# Editing a nanobody against a CheY-like receiver domain

Target, the CheY chemotaxis protein or a CheY-like receiver domain from Anoxynatronum: MPTTVMVVNDSAFEKMVMGNTLEEMGYHAVLTDEFQVEKVIVQEKPAVVLVNLVMENTTGEQLILRLRQLWPQGAYVLTSCSRDKLEALKDHEALSGIMATPVTRDRLRRVMDEVIKAI

Starting nanobody binder, numbered sequentially along the chain: QVQLQESGGGLVQPGGSLRLSCAASGSIISDMGVGWYRQAPGKQRELVAAIDTRGKPGYADSVKGRFTISRDNAKNTVYLQMNSLKPEDTAVYYCTALYRVRSSLYWGQGTQVTVSS

The two are predicted to dock like this:
Amino acid sequence: MPTTVMVVNDSAFEKMVMGNTLEEMGYHAVLTDEFQVEKVIVQEKPAVVLVNLVMENTTGEQLILRLRQLWPQGAYVLTSCSRDKLEALKDHEALSGIMATPVTRDRLRRVMDEVIKAI
Amino acid sequence: QVQLQESGGGLVQPGGSLRLSCAASGSIISDMGVGWYRQAPGKQRELVAAIDTRGKPGYADSVKGRFTISRDNAKNTVYLQMNSLKPEDTAVYYCTALYRVRSSLYWGQGTQVTVSS
């Protein structure tokens, strides 16, 4: 069965791009936003959760802290177009990784390979 | 059981315009994010535009400034206005929708767009 990867973003375009790339790479993608993710994460049982840093109603860092309490089994990756903000947070204990956007297939592959090895 | 039906494709000269429609049945489009993919022969499909439930659009760089996505929730329909069309825009265009968290992507059958002299 393919590994489930959850994508949390308030942009439909970014979610669909990420989801298509993940499924082409052989993952099962589940696309959600900051309003739905807490309601469904335990049911979806994702191995990896990709969370965008900047969203309208919360930051990805704050959301990951809440999600880890609900679903501690998951690996959490923070994504952002701001490389400076990602670098400042790279050693945060709640994160399993960081990934810059806009996404590329190579960047996504490298991050997923690193995160899956740690599981 | 959501069904999506695309329409509005056709043959148009370079610089011309077309408006694609994606009509949904079996569900309410206002609860869905909707996107347009295209695929030319021998190429990977590409997401060109998407619009969320609040009306926020996003576009691929290759179409920014030329394509506009919009939704009409009263008609349960999403539109893709394509202006300044180029031969490289030639493809089958597919409507897709994101409903519910558990990867509820739904796909239409596609509509052909051909930009040619």

All structures and binding effects are computed predictions, not measurements.

## Round 1: Gly33→His and Ser103→Gly

With Gly33→His and Ser103→Gly, predicted binding improves greatly over the starting design. In CDR1, Gly33 only grazes target Met16, whereas His33 packs against target Leu31 and hydrogen-bonds to its backbone, plausibly anchoring the loop to a strand. Position 103, in CDR3, stays in light contact with the target. The pose shifts: binder Arg45 trades a hydrogen bond to target Asn20 for a salt bridge with Glu24, and binder Arg102 loses its salt bridge to target Glu44. The edits share the credit, and this variant becomes the parent.

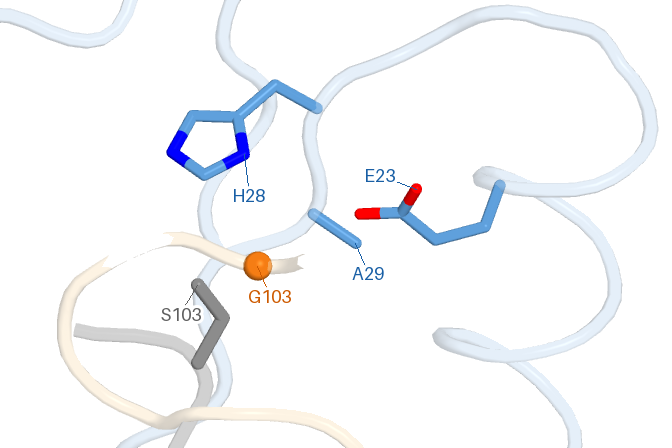
Ser103→Gly near target Glu23, His28 and Ala29, with the old side chain in gray, the new in orange and target residues in blue. Here and below, any dashes link polar atoms that lie close in one sampled model; a bond that most other predictions lack is treated as absent in the text.

## Round 2: Val34→Tyr and Tyr59→Asp

The Val34→Tyr, Tyr59→Asp variant should bind less tightly than the parent. Before and after, CDR1 position 34 only brushes target Met16, and CDR2 position 59 only brushes target Phe13. The cost may be indirect, since binder His33 loses its hydrogen bond to the target Leu31 backbone. The parent is retained.

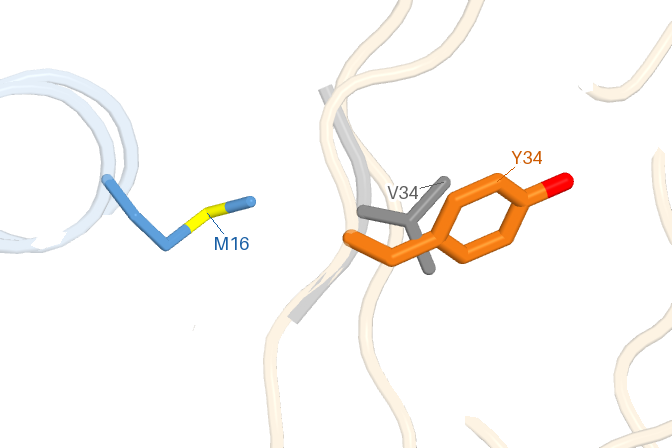
Val34→Tyr beside target Met16.

## Round 3: Gly103→Ser and Leu105→Gln

Built from the parent, the Gly103→Ser, Leu105→Gln variant is predicted to be the weaker binder. Ser103 makes a backbone hydrogen bond with target His28. Gln105, also in CDR3, keeps leucine's packing against target Asn20 and Glu23 and adds a hydrogen bond to Asn20. The contacts therefore do not explain the decline, although new hydrogen bonds may gain little when they replace bonds to water. Neither edit is kept.

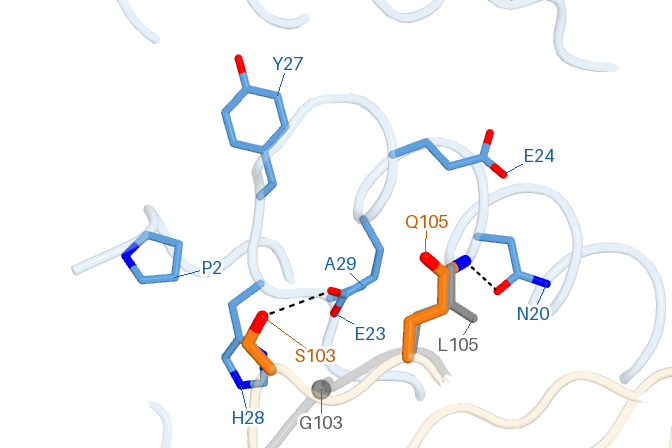
Leu105→Gln and Gly103→Ser with target Asn20, Glu23, Glu24, His28 and Ala29.

## Round 4: Gly103→Gln and Ser104→Lys

If Gly103→Gln and Ser104→Lys are made in CDR3, predicted binding drops sharply. Gln103 packs against target Val30 and Leu31, while Lys104 finds no lasting partner in place of serine's light contact with target Glu23. Binder His33 loses its bond to the Leu31 backbone, and binder Ala50 leaves target Ala12. The larger side chains may unsettle the neighboring loops, and both edits are dropped.

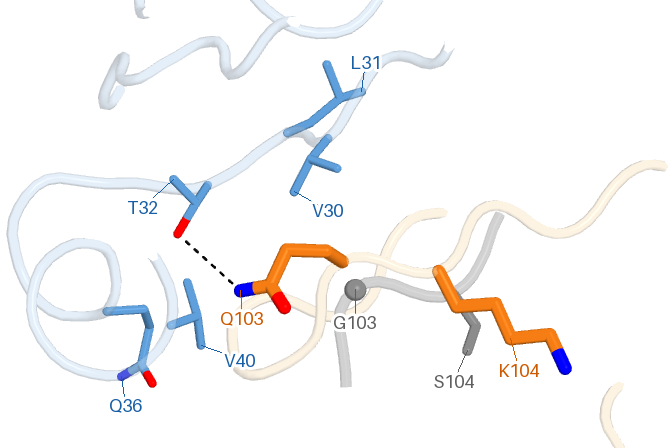
Gly103→Gln and Ser104→Lys near target Val30, Leu31 and Thr32, with the old binder overlaid on the new pose.

## Round 5: Asp52→Glu

With Asp52→Glu, predicted binding deteriorates greatly versus the parent. In CDR2, Asp52 packs against target Ala12 and forms a salt bridge with Lys15, despite lying near the like charge of target Asp33. Glu52 still packs against Ala12 and hydrogen-bonds to its backbone, but the salt bridge disappears. So do the binder's His33 hydrogen bond and its Ala50 contact with Ala12. The charge is unchanged, which suggests that side-chain length matters here. Asp52 stays.

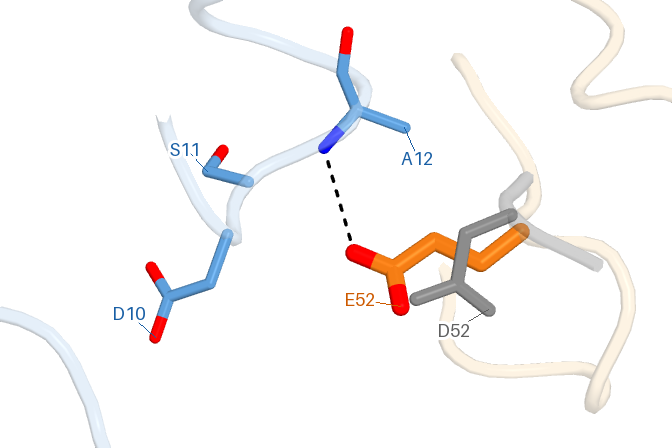
Asp52→Glu near target Asp10, Ser11 and Ala12, with the old binder overlaid on the new pose.

## Round 6: Asp52→Asn and Gly103→Tyr

The Asp52→Asn, Gly103→Tyr variant is expected to bind less tightly than the parent. Neutral Asn52 gives up the salt bridge to target Lys15 and hydrogen-bonds to the target Asp10 backbone. Tyr103 packs broadly across target Gly19, Asn20, Glu23, Ala29 and Leu31. The pose shifts, however, and binder His33 moves from Leu31 to target Ala12 and Lys15. The added surface apparently fails to repay the lost polar contacts, so the parent stands.

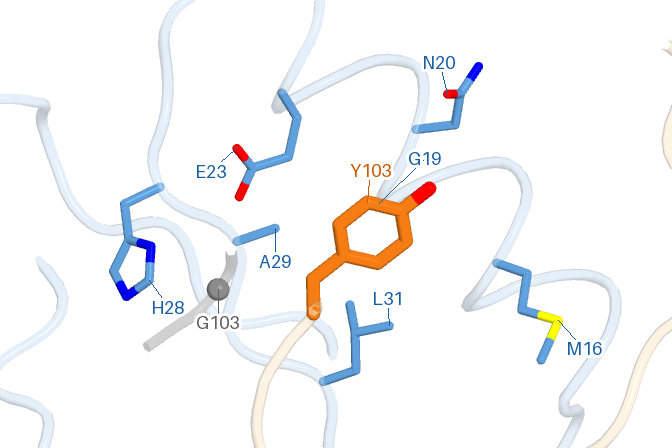
Gly103→Tyr among target Gly19, Asn20, Glu23, Ala29 and Leu31.

## Round 7: Tyr99→Arg

The Tyr99→Arg variant is predicted to be neither stronger nor weaker than the parent. Tyr99, in CDR3, has only a glancing contact with target Ala29, and Arg99 has no consistent contact. Neither large side chain seems to contribute much, and the edit is not adopted.

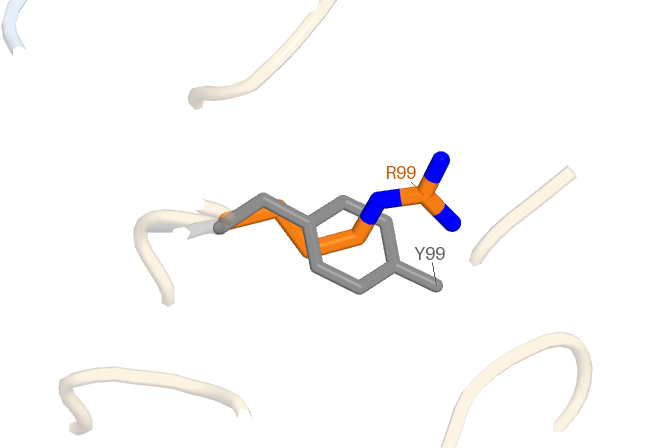
Tyr99→Arg, with no target residue close enough to be drawn.

## Round 8: Tyr99→Gly

If Tyr99→Gly is made instead, predicted binding goes up. Like arginine, glycine makes no stable contact with the target, so the contacts do not account for the gain. Glycine permits backbone angles that tyrosine and arginine disfavor, and it may let CDR3 settle more comfortably. This variant becomes the parent.

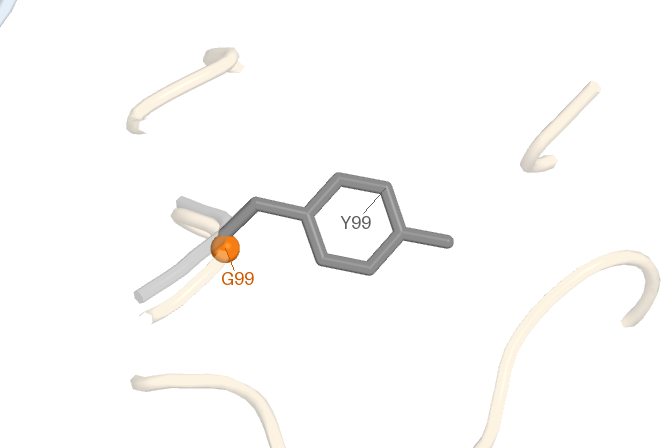
Tyr99→Gly, with no target residue near enough to show.

## Round 9: Leu105→Phe

With Leu105→Phe, predicted binding improves over the parent. Phe105 keeps leucine's packing against target Asn20 and Glu23 and extends it to Glu24. A broad, flat ring can cover the carbon portions of these polar helix residues, which probably explains the benefit. Binder Trp107 also comes to rest on Asn20, and binder Arg102 gains a hydrogen bond to the target Pro2 backbone. Phe105 is carried forward in the new parent.

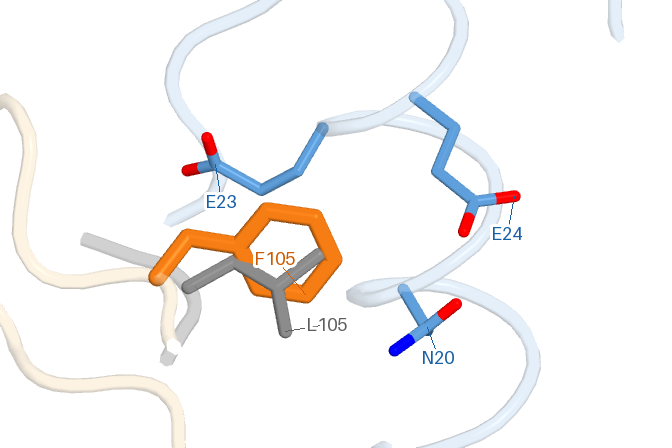
Leu105→Phe against target Asn20, Glu23 and Glu24.

## Round 10: Ala50→Ile and Lys56→Asp

The Ala50→Ile, Lys56→Asp variant should bind far less tightly than the parent. In CDR2, Ala50 packs against target Ala12 and Met16, and Ile50 also reaches Phe13. Lys56 hydrogen-bonds to the target Asp10 backbone, whereas Asp56 has no steady partner. Binder Arg54 and Leu98 also lose packing against target Phe35 and Ala29, respectively. Crowding at position 50 or a new negative charge near an acidic target loop could be responsible. Both edits are discarded.

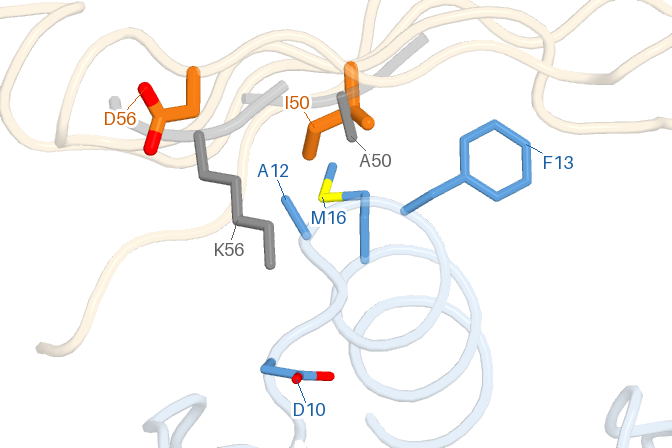
Ala50→Ile and Lys56→Asp with target Asp10, Ala12, Phe13 and Met16.

## Round 11: His33→Leu and Tyr59→Leu

The His33→Leu, Tyr59→Leu variant is predicted to be a much weaker binder than the parent. Leu33 packs widely, against target Ala12, Lys15, Met16 and Leu31, but its side chain cannot replace histidine's hydrogen bond to the Leu31 backbone. Binder Asp52 also loses its salt bridge to Lys15. Position 59 still only skims target Phe13, so the histidine replacement is the likelier cause, though it is not tested alone. The parent is unchanged.

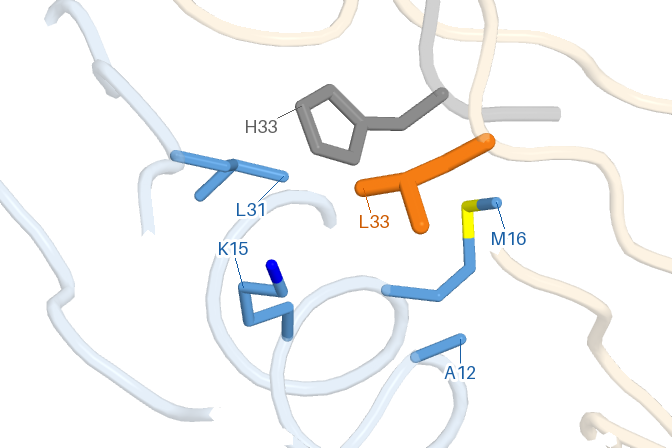
His33→Leu among target Ala12, Lys15, Met16 and Leu31.

## Round 12: Tyr59→Val

If Tyr59→Val is made alone, predicted binding stays about level. Both residues make only marginal contact with target Phe13, so the aromatic ring appears dispensable. This supports the inference that position 33 drives the loss in round 11. The parent keeps Tyr59.

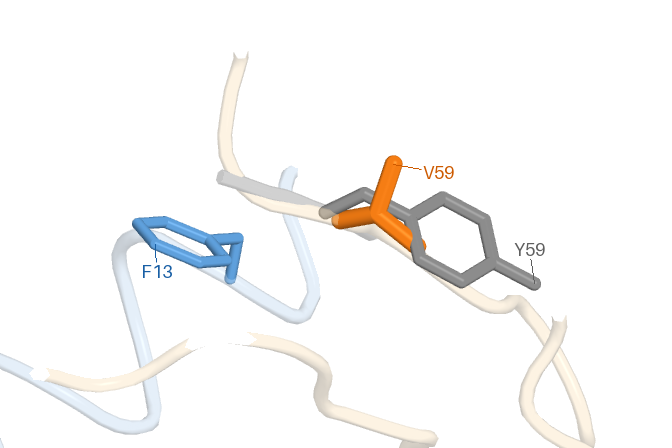
Tyr59→Val beside target Phe13.

## Round 13: Asp52→Phe and Arg100→Tyr

With Asp52→Phe and Arg100→Tyr, predicted binding deteriorates steeply. Phe52 only grazes target Ala12 and Lys15, forfeiting aspartate's salt bridge. In CDR3, Arg100 has a salt bridge with target Glu44 and a backbone hydrogen bond with target His28, and Tyr100 exchanges these for packing against target Val30 and Leu31. Binder His33 and Lys56 lose their bonds to the target backbone as well. Aromatic surface seems a poor substitute for paired charges here, and neither edit is kept.

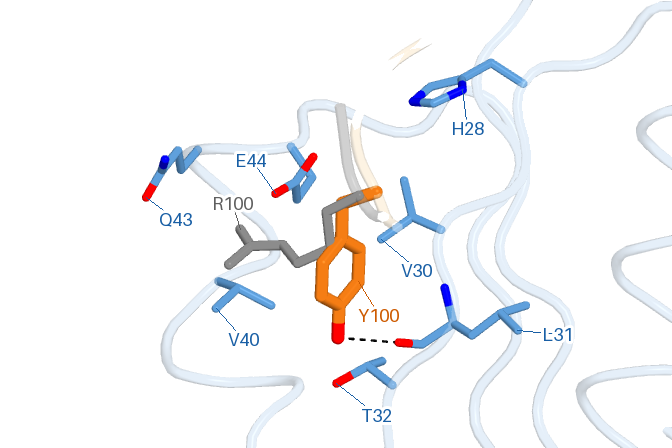
Arg100→Tyr near target His28, Val30, Leu31 and Glu44.

## Round 14: Ala50→Leu

The Ala50→Leu variant is expected to bind much less tightly than the parent. Like isoleucine in round 10, Leu50 adds target Phe13 to alanine's contacts with Ala12 and Met16. The pose shifts, binder His33 comes off target Leu31, and binder Asp52 stops packing against Ala12. This single edit suggests that the space against the helix suits a methyl group, and that more bulk displaces the binder. Ala50 is retained.

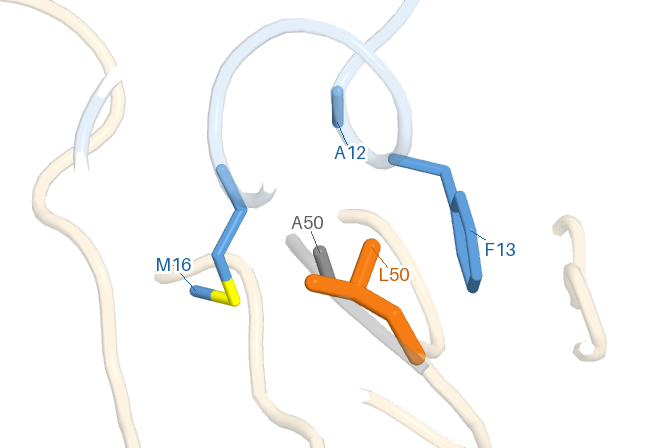
Ala50→Leu against target Ala12, Phe13 and Met16.

## Round 15: Gly58→Val

The Gly58→Val variant is predicted to be by far the weaker binder relative to the parent. Gly58, in CDR2, lightly touches target Ala12 and Phe13. With valine, the complex cannot be modeled reliably, so the new contacts are unknown. A branched side chain may clash with the helix or strain CDR2, but either explanation is tentative. Gly58 stays.

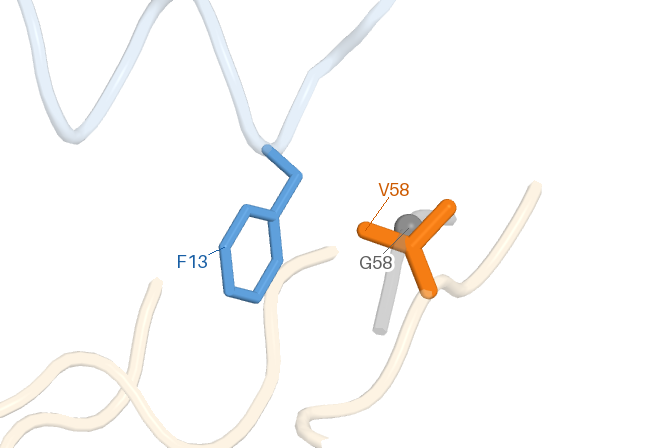
Gly58→Val beside target Phe13.

## Round 16: Tyr59→Gln and Gly99→Ala

If Tyr59→Gln and Gly99→Ala are made together, predicted binding falls sharply. Gln59 remains at the fringe of target Phe13, and Ala99 has no persistent target contact. The adjacent binder Leu98, however, loses its packing against target Gly19, Glu23 and Ala29. This fits the idea that Gly99 helps shape CDR3. Yet tyrosine and arginine are tolerated at position 99 earlier, so the size of the loss is not fully explained, and Gln59 may contribute. The parent stands.

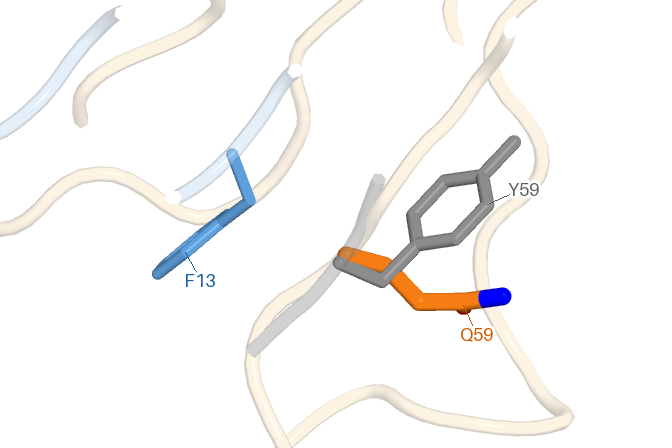
Tyr59→Gln beside target Phe13.

## Round 17: Leu98→Ser and Val101→Ala

With Leu98→Ser and Val101→Ala in CDR3, predicted binding deteriorates versus the parent. Leu98 packs against target Gly19, Glu23, Ala29 and Leu31, spanning helix and strand, while the small, polar Ser98 only brushes Ala29 and Leu31. Position 101 stays peripheral, near target His28. Binder His33 loses its bond to Leu31, and binder Arg100 loses its links to target His28 and Glu44. The missing hydrophobic bulk at position 98 is the likelier cause. Neither edit is adopted.

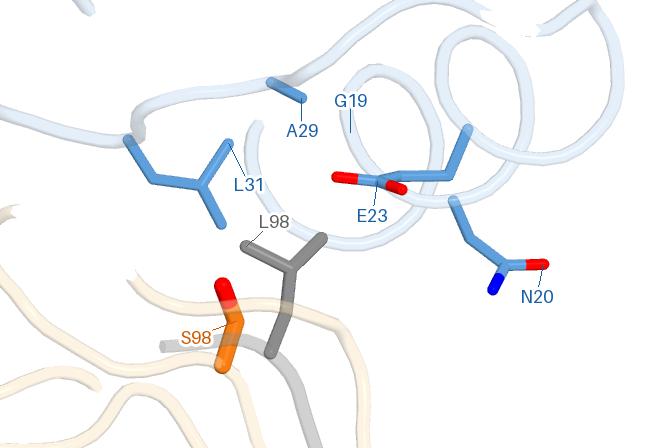
Leu98→Ser with target Gly19, Asn20, Glu23, Ala29 and Leu31.

## What the target wants from a binder

The best design is the round 9 variant, which carries Gly33→His, Tyr99→Gly, Ser103→Gly and Leu105→Phe. Its interface is modeled with confidence, and it is predicted to bind far better than the starting design.

Final sequence: QVQLQESGGGLVQPGGSLRLSCAASGSIISDMHVGWYRQAPGKQRELVAAIDTRGKPGYADSVKGRFTISRDNAKNTVYLQMNSLKPEDTAVYYCTALGRVRGSFYWGQGTQVTVSS

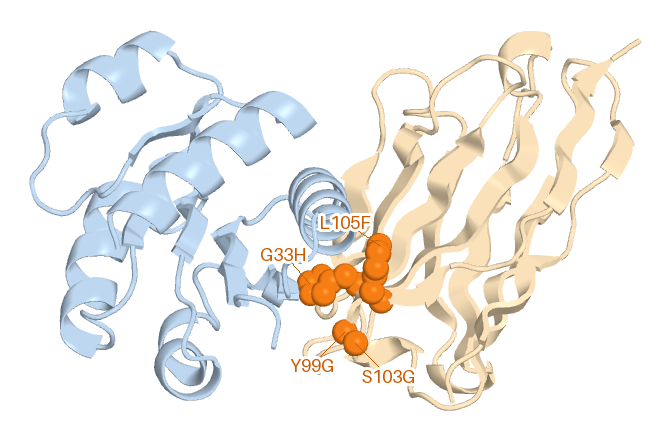
The final complex, with the target in pale blue, the binder in pale orange and side chains that differ from the start as orange spheres.

The predictions favor a binder that covers the target helix from Ala12 to Glu24 and grips the strand from His28 to Leu31. At the strand, they favor His33, whose hydrogen bond to the Leu31 backbone vanishes in many weaker variants, and a hydrophobic Leu98. Along the helix, they favor a small Ala50, a short acidic Asp52 facing target Lys15, and an aromatic Phe105.

The favored design also pairs binder Arg45, Arg54 and Arg100 with target Glu24, Asp33 and Glu44, respectively, while Lys56 and Arg102 bond to target loop backbone. Framework Leu47 and Ala60 cover target Phe13, and Tyr37 and Trp107 cover Asn20. These contributions are not tested individually.

Glycine is favored at binder positions 58 and 99, and probably at 103, which only ever changes alongside another edit. The predictions argue against bulk at positions 50 and 58, against lengthening or neutralizing Asp52, and against extra packing that displaces His33 or sacrifices the salt bridges of Asp52 and Arg100.